Mutants of a minibinder against a bacterial cyclophilin-like domain-containing protein

Target sequence: MGCAPHSTEPNPAESTENIAAMPAPAPQNSREDTANQISIRAGETVFTATLADNSSAQALKDLLRAGPLTVDLHDYNNMEKVGTLGTTLPENDERITTGPGDLILYQGNSLCIYYDTNTWDFTRLGKINGVTQAELKQALGEGDISVTLELLIPQ

Starting binder: MVKISREDFIEIIRELREAQKRLAAAGDPDAEFLSRFDKENAGQKGDILEIDEEKLRKALSLP

The predicted pose of the binder on its target:
Amino acid sequence: MGCAPHSTEPNPAESTENIAAMPAPAPQNSREDTANQISIRAGETVFTATLADNSSAQALKDLLRAGPLTVDLHDYNNMEKVGTLGTTLPENDERITTGPGDLILYQGNSLCIYYDTNTWDFTRLGKINGVTQAELKQALGEGDISVTLELLIPQ
Amino acid sequence: MVKISREDFIEIIRELREAQKRLAAAGDPDAEFLSRFDKENAGQKGDILEIDEEKLRKALSLP
Repeated sequence: MGCAPHSTEPNPAESTENIAAMPAPAPQNSREDTANQISIRAGETVFTATLADNSSAQALKDLLRAGPLTVDLHDYNNMEKVGTLGTTLPENDERITTGPGDLILYQGNSLCIYYDTNTWDFTRLGKINGVTQAELKQALGEGDISVTLELLIPQ
Repeated sequence: MVKISREDFIEIIRELREAQKRLAAAGDPDAEFLSRFDKENAGQKGDILEIDEEKLRKALSLP
């Protein structure tokens, strides 16, 4: 009377292998920590920026999922570059003092890249990583410039 | 021109932004006036802003 192998669904081994729970899908792609990173191309220069954790920045991220977004920026008061996004995003205005590299959503429809200090009610979208005012002014120039925003890793 | 502290004017702007939203929802072209009024003054440097008196009166008369 032999044991029926049938009933021994290798469940033990299978159960053990259910540790497939280790689908640590935590793909390292997350290790690069780029889920909230975008690139900003200005002429020959490419910056990376870290998006803020708010609904406004999330909406920008969603917009970029459709592909790169080019924004025609104009210099405003030698303090920032500003241009329309061509659409309206949710606002999260609060008193912010800007500095070099700050990415601001103004009035729901305009992207601002600050290279100087300004205090006003703004919505923060993010900040360009590791940049100085001099580097920004050099890359953005004194006049109009088009910049292209893109998710660093397509989502 | 009238002189207003940046701090005080930002509080005025907060009220004007609520009016701007109402006017925009109604399709009223004065919403655009309020948007430009905000932007024109946001670009001023310094702690004391010089505000166009006629534009300020118009802005405050809306809603």

All structures and binding outcomes here are computer predictions, not measurements.

1. Should R17Y go into the affinity-maturation round? No; it is predicted to undermine binding severely relative to the reference, the best design so far (here the starting binder). Binder Arg17, on helix 1, forms a salt bridge with target Asp93, and both packs against Asp121 and hydrogen-bonds to its backbone. Tyrosine brings no positive charge to this acidic patch, which may be why the mutant finds no reliable binding mode.

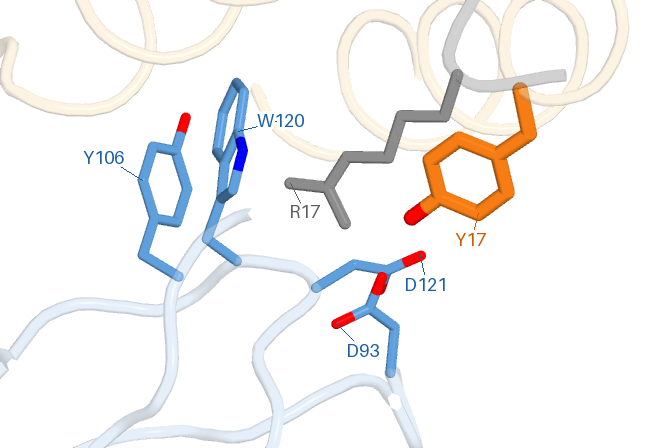
R17Y overlaid on the reference pose near target Asp93, Tyr106, Trp120 and Asp121, with the old side chain gray, the new one orange and target residues blue. The close-ups each come from a single predicted structure, whose polar contacts are dashed; the description keeps to bonds found in a majority of the models.

2. If we make A42V, do we lose affinity? Yes, predicted affinity falls sharply. Binder Ala42, on helix 2, lies against target Trp120 and makes a backbone hydrogen bond to Asn118. With valine, the complex cannot be modelled with confidence. Branching so close to the backbone may crowd this spot or strain the helix.

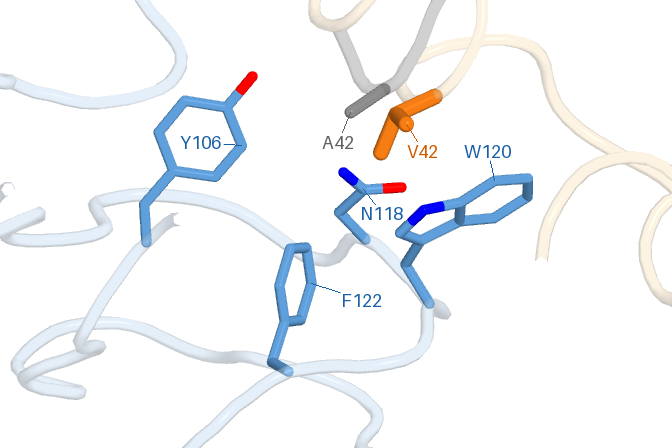
A42V with target Tyr106, Asn118, Trp120 and Phe122.

3. Is the E40R mutant a weaker or stronger partner for the target? Stronger, the prediction suggests, and it becomes the reference. Position 40 on helix 2 only grazes target Tyr76, whether it holds glutamate or arginine. Elsewhere, binder Ser35 adds a hydrogen bond to target Gln107, and binder Asp38 settles against target Tyr106. The benefit is probably indirect, since the arginine's own contacts do not explain it.

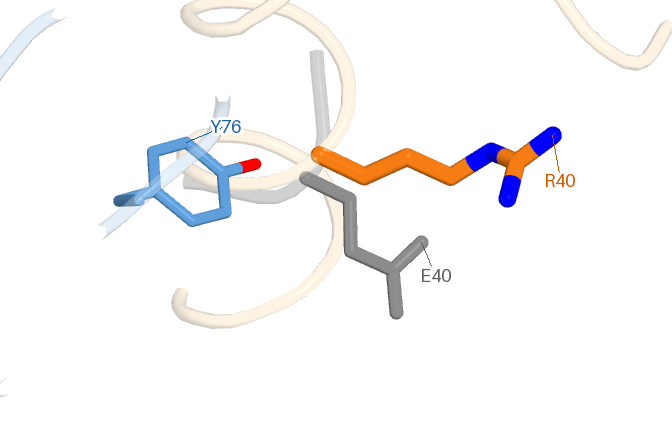
E40R with target Tyr76.

4. Is N41D expected to increase the affinity of the binder for the target? No; a large decrease is expected. Binder Asn41, on helix 2, rests on target Trp120, and the aspartate mutant has no dependable pose. The two side chains are nearly the same shape, so the likely problem is a negative charge pressed against the aromatic ring.

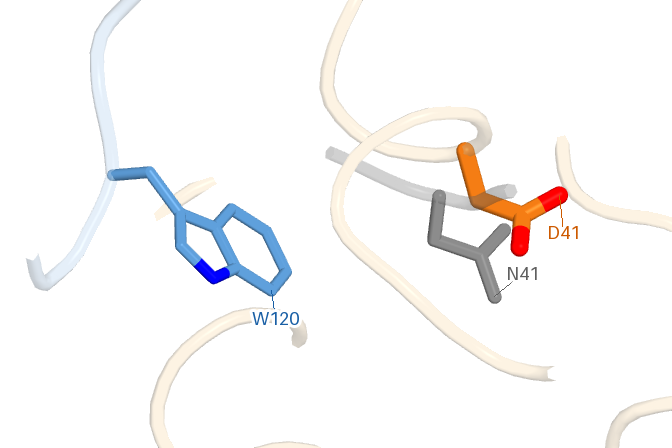
N41D with target Trp120.

5. Should A42R go into the affinity-maturation round? Yes; it is predicted to boost binding greatly, and the mutant becomes the reference. Binder Arg42 keeps alanine's contacts with target Trp120 and Asn118. It also packs against Tyr76, Tyr106 and Phe122, hydrogen-bonds to Tyr114 and forms a salt bridge with Glu80. A long, unbranched stem with a positive tip appears to suit an aromatic pocket containing an acid, easily outweighing the lost contact between binder Ile10 and target Asp121.

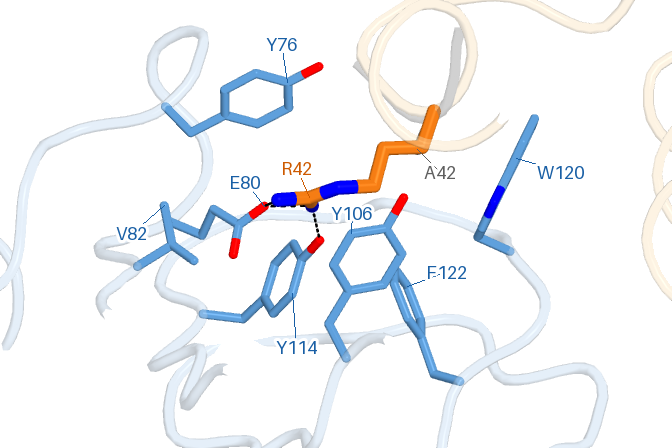
A42R with target Tyr76, Glu80, Val82, Tyr106, Tyr114, Trp120 and Phe122.

6. If we make R42S, do we lose affinity? Yes, computed affinity drops steeply, and no credible pose remains. Serine is too short to replace binder Arg42 among the target's aromatic rings or to reach Glu80. Alanine did support a pose, so size is not the whole story; serine's polarity or weaker helix preference may also count.

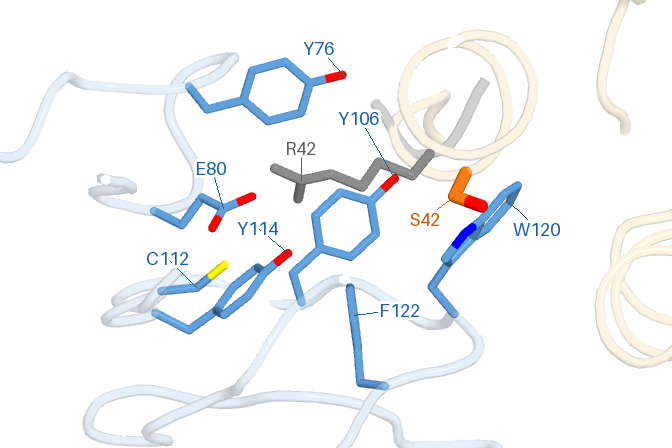
R42S overlaid on the reference pose near target Tyr76, Glu80, Tyr106, Cys112, Tyr114, Trp120 and Phe122.

7. Is the F9K/K21A mutant a weaker or stronger partner for the target? Much weaker, by prediction, with no settled binding mode. On binder helix 1, Phe9 packs against target Trp120, while Lys21 only brushes target Glu91. Replacing an aromatic contact with a charge is the likelier culprit, but neither edit is tested alone.

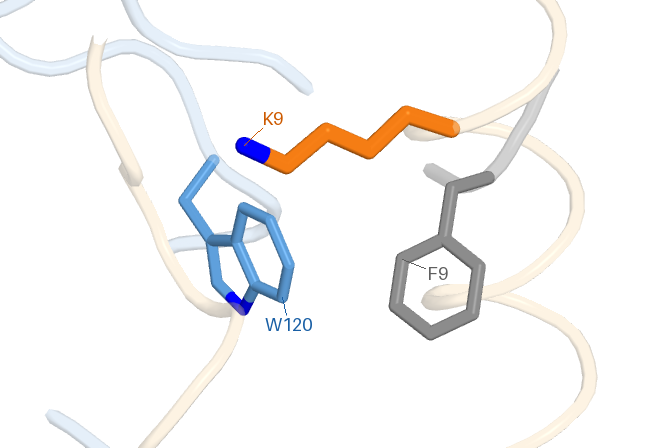
F9K overlaid on the reference pose near target Trp120.

8. Is L49A expected to increase the affinity of the binder for the target? No; a decrease is expected. Leu49, on binder strand 2, touches target Trp120, whereas alanine makes no lasting contact. Binder Arg6 and Asp38 gain packing on Trp120, but Arg6 stops packing on target Thr119 and binder Ile10 leaves target Arg95. Leucine seems to complete the hydrophobic cover around the tryptophan.

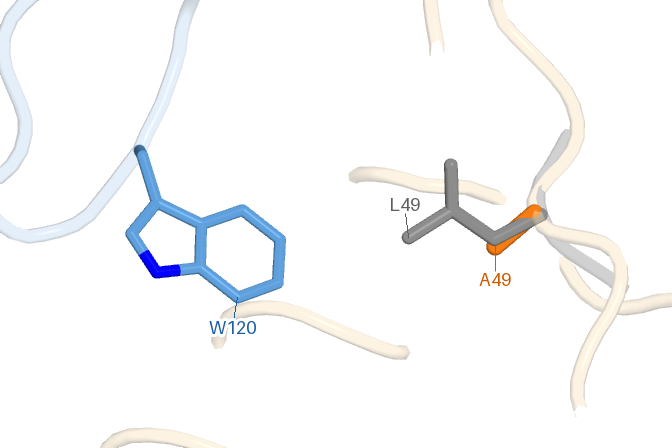
L49A with target Trp120.

9. Should K39V go into the affinity-maturation round? No; it seems to undermine modelled binding. Like Lys39, valine on binder helix 2 makes backbone hydrogen bonds to target Tyr76 and Tyr106 and packs on Tyr106, but it touches Tyr76 in place of Gln107. Binder Arg17 also swings from target Asp93 and Asp121 toward Glu91 and Gln107. These exchanges give no clear cause, though valine's poor fit in helices may contribute.

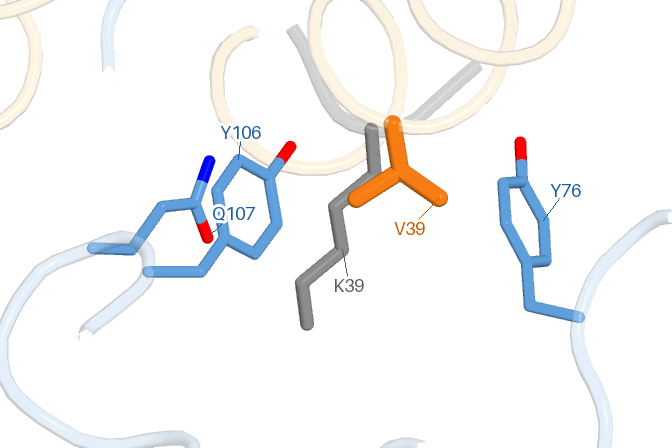
K39V with target Tyr76, Tyr106 and Gln107.

10. If we make R6H/R40M, do we lose affinity? No, predicted affinity is about the same, and the reference stays. On binder helix 1, histidine reproduces Arg6's packing on target Thr119 and its hydrogen bond to that residue's backbone. Met40 gives up only a glancing touch on target Tyr76. Neither arginine looks essential, although the two edits could offset each other.

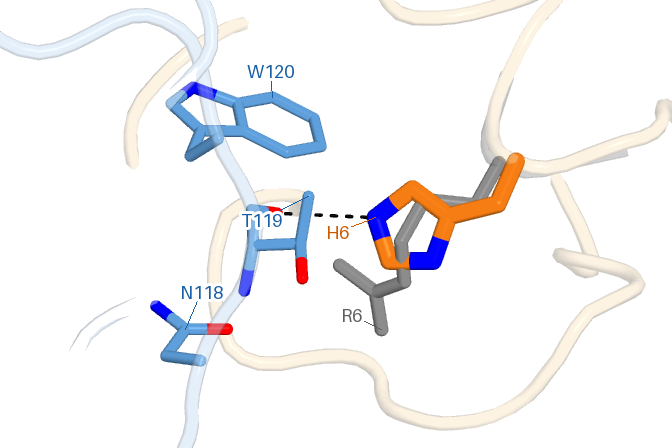
R6H with target Asn118, Thr119 and Trp120.

11. Is the L49Y mutant a weaker or stronger partner for the target? Far weaker, it appears from the modelling. Binder Tyr49 still packs on target Trp120, but binder Arg6 loses both contacts with target Thr119. Binder Arg17 loses its hydrogen bond to the backbone of target Asp121 and picks up Glu91 and Gln107. The larger ring may push helix 1 out of place, so this position seems to want leucine's intermediate size.

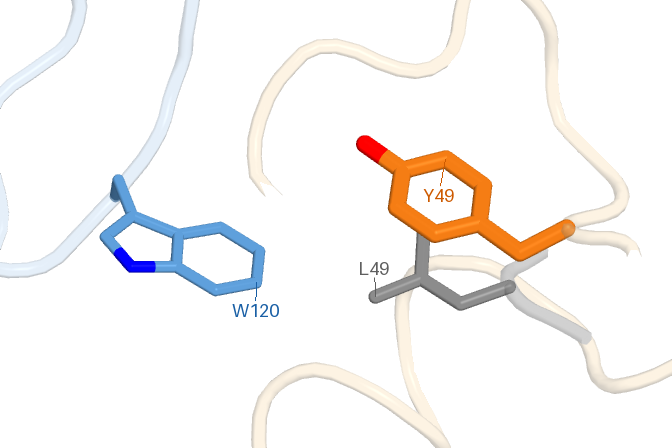
L49Y with target Trp120.

12. Is R40L expected to increase the affinity of the binder for the target? No; a large decrease is expected, and the mutant cannot be placed reliably on the target. The contacts do not explain this. Binder Arg40 hardly reaches target Tyr76, and methionine, also nonpolar, is tolerated here alongside R6H.

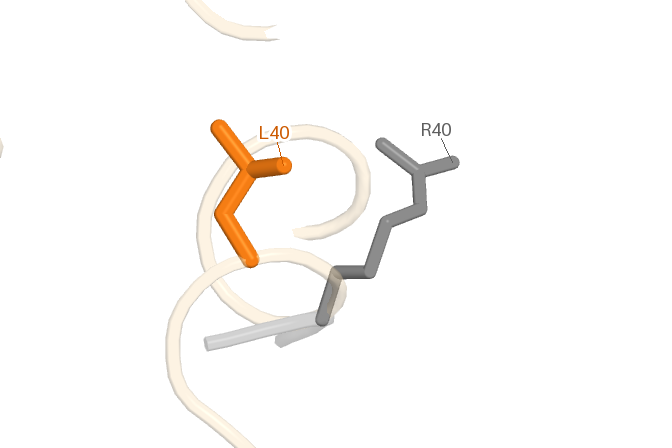
R40L overlaid on the reference pose, with no target residue close enough to draw.

13. Should S35T go into the affinity-maturation round? It is optional; predicted binding is essentially unaffected, and the reference keeps serine. Threonine on binder helix 2 retains the backbone hydrogen bond to target Gln107 but loses serine's side-chain bond to the same residue. That second bond apparently contributes little.

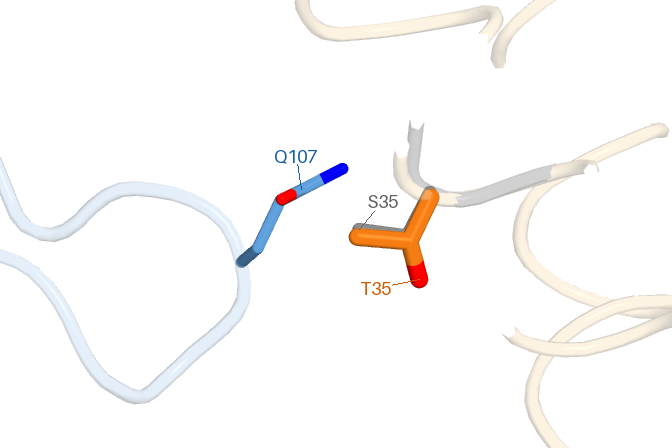
S35T with target Gln107.

14. If we make I13V/R17I, do we lose affinity? Yes, modelled affinity falls a long way. On binder helix 1, Val13 still packs on target Trp120 as isoleucine does. Ile17, however, has no stable contact, forfeiting arginine's salt bridges to target Asp93 and Asp121. Binder Asn41 also leaves Trp120, and a new salt bridge from binder Lys45 to target Asp116 does not compensate. The R17Y result points to position 17, though this pair cannot isolate it.

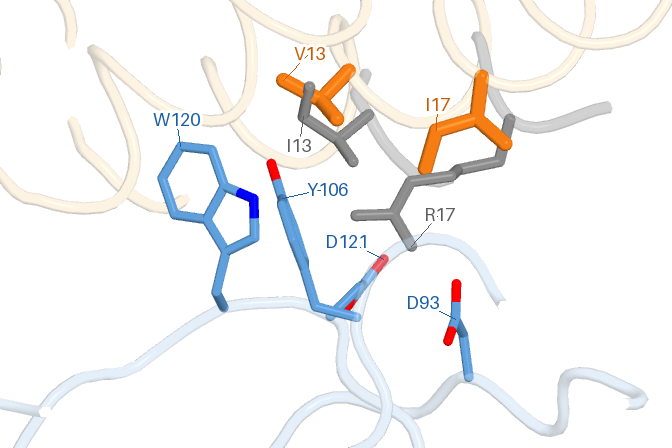
I13V/R17I with target Asp93, Tyr106, Trp120 and Asp121.

15. Is the R14W/K39L mutant a weaker or stronger partner for the target? Much weaker, the calculation suggests, and it has no trustworthy pose. Tryptophan cannot replace the salt bridge from Arg14, on binder helix 1, to target Asp121. Leucine displaces binder Lys39, which lies against target Tyr106 and Gln107. Either edit, or both, could be responsible.

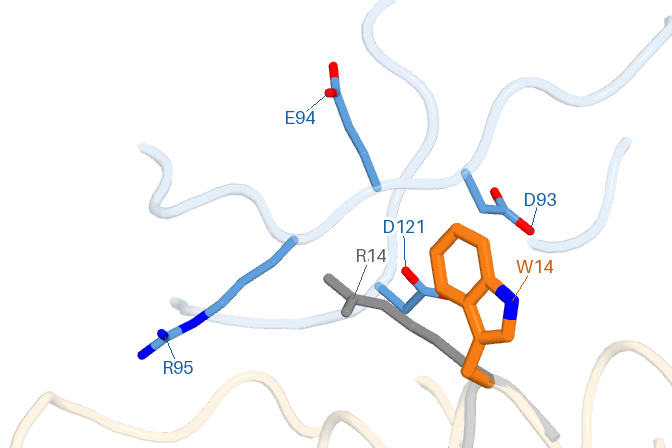
R14W overlaid on the reference pose near target Asp93, Glu94, Arg95 and Asp121.

16. Is I13A/K45R expected to increase the affinity of the binder for the target? Yes, an increase is expected, and both edits enter the reference. In a binder loop, Arg45 keeps lysine's packing on target Met79, then adds a salt bridge to Asp116 and a hydrogen bond to the Asn78 backbone. Binder Ala13 only skims target Trp120, binder Asp38 gains packing on that ring, and binder Arg17 lets go of target Asp121. Arginine's broad, many-donor tip plausibly drives the gain, but the edits are not tested separately.

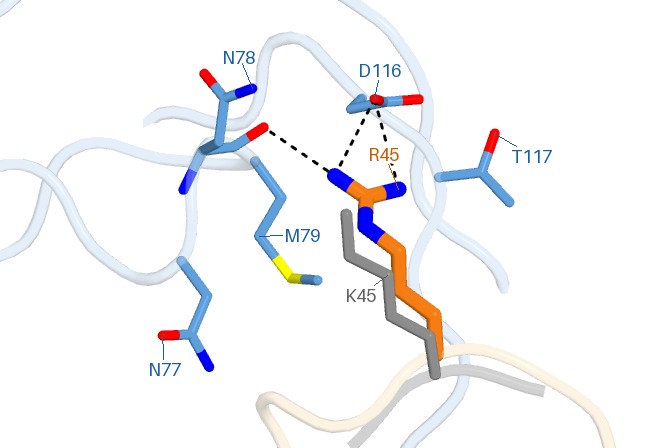
K45R with target Asn77, Asn78, Met79, Asp116 and Thr117.

17. Should E11R go into the affinity-maturation round? It is optional; computed binding hardly changes, so the reference keeps glutamate. Glu11, on binder helix 1, forms a salt bridge with target Arg95, while arginine finds no steady partner. The bridge seems dispensable, perhaps because it is exposed to water.

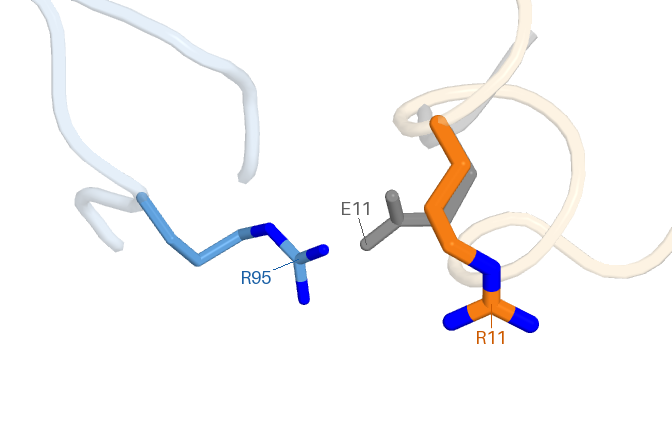
E11R with target Arg95.

18. If we make R17L, do we lose affinity? Yes, predicted affinity collapses, and no convincing pose is found. In the current reference, binder Arg17 forms a salt bridge with target Glu91, packs on Gln107 and hydrogen-bonds to its backbone. Leucine can make neither polar interaction. As with tyrosine and isoleucine, the missing positive charge is a likely cause.

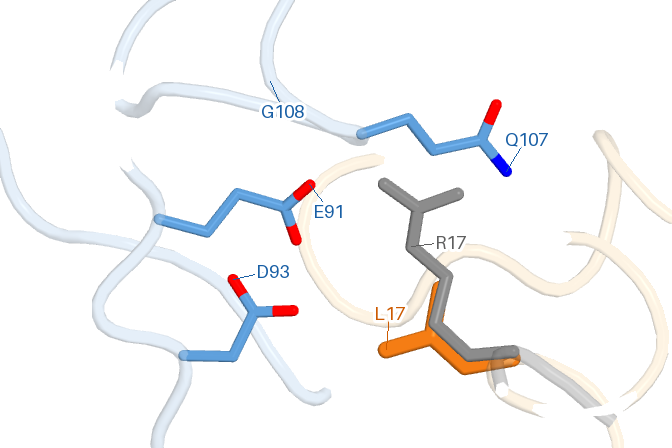
R17L overlaid on the reference pose near target Glu91, Asp93, Gln107 and Gly108.

The best design overall is mutant 16, which carries I13A/E40R/A42R/K45R. Its interface is modelled with confidence, and it is predicted to bind far better than the starting binder.

Final binder: MVKISREDFIEIARELREAQKRLAAAGDPDAEFLSRFDKRNRGQRGDILEIDEEKLRKALSLP

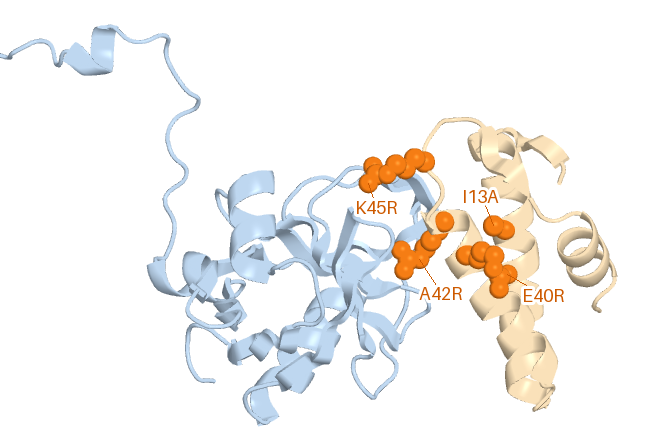
The final complex, with the target pale blue, the binder pale orange and the side chains that differ from the start shown as orange spheres.

The predictions favor a binder that fills the target's aromatic pocket and surrounds Trp120. Arginine at binder position 42 gives the largest gain, lying among target Tyr76, Tyr106, Trp120 and Phe122 and pairing with Glu80; valine and serine fare very badly there. Binder Phe9, Ile10, Asp38, Asn41 and Leu49 enclose the tryptophan. Position 41 does better with a neutral amide than an acid, and position 49 with leucine than with alanine or tyrosine.

Around this core, the predictions favor long, positive side chains facing the target's acids. Binder Arg17 matters most clearly, whether it pairs with target Asp93 and Asp121 or with Glu91, and uncharged replacements are best avoided. Binder Arg14 facing target Asp121 and Arg45 facing Asp116 fit the same pattern, though their evidence comes from paired edits. Lysine is preferred to valine at binder position 39, and arginine to glutamate or leucine at 40, for reasons the contacts leave unclear. Binder positions 11 and 35 tolerate the changes tried, and 6 and 13 appear to do so in combination with other edits.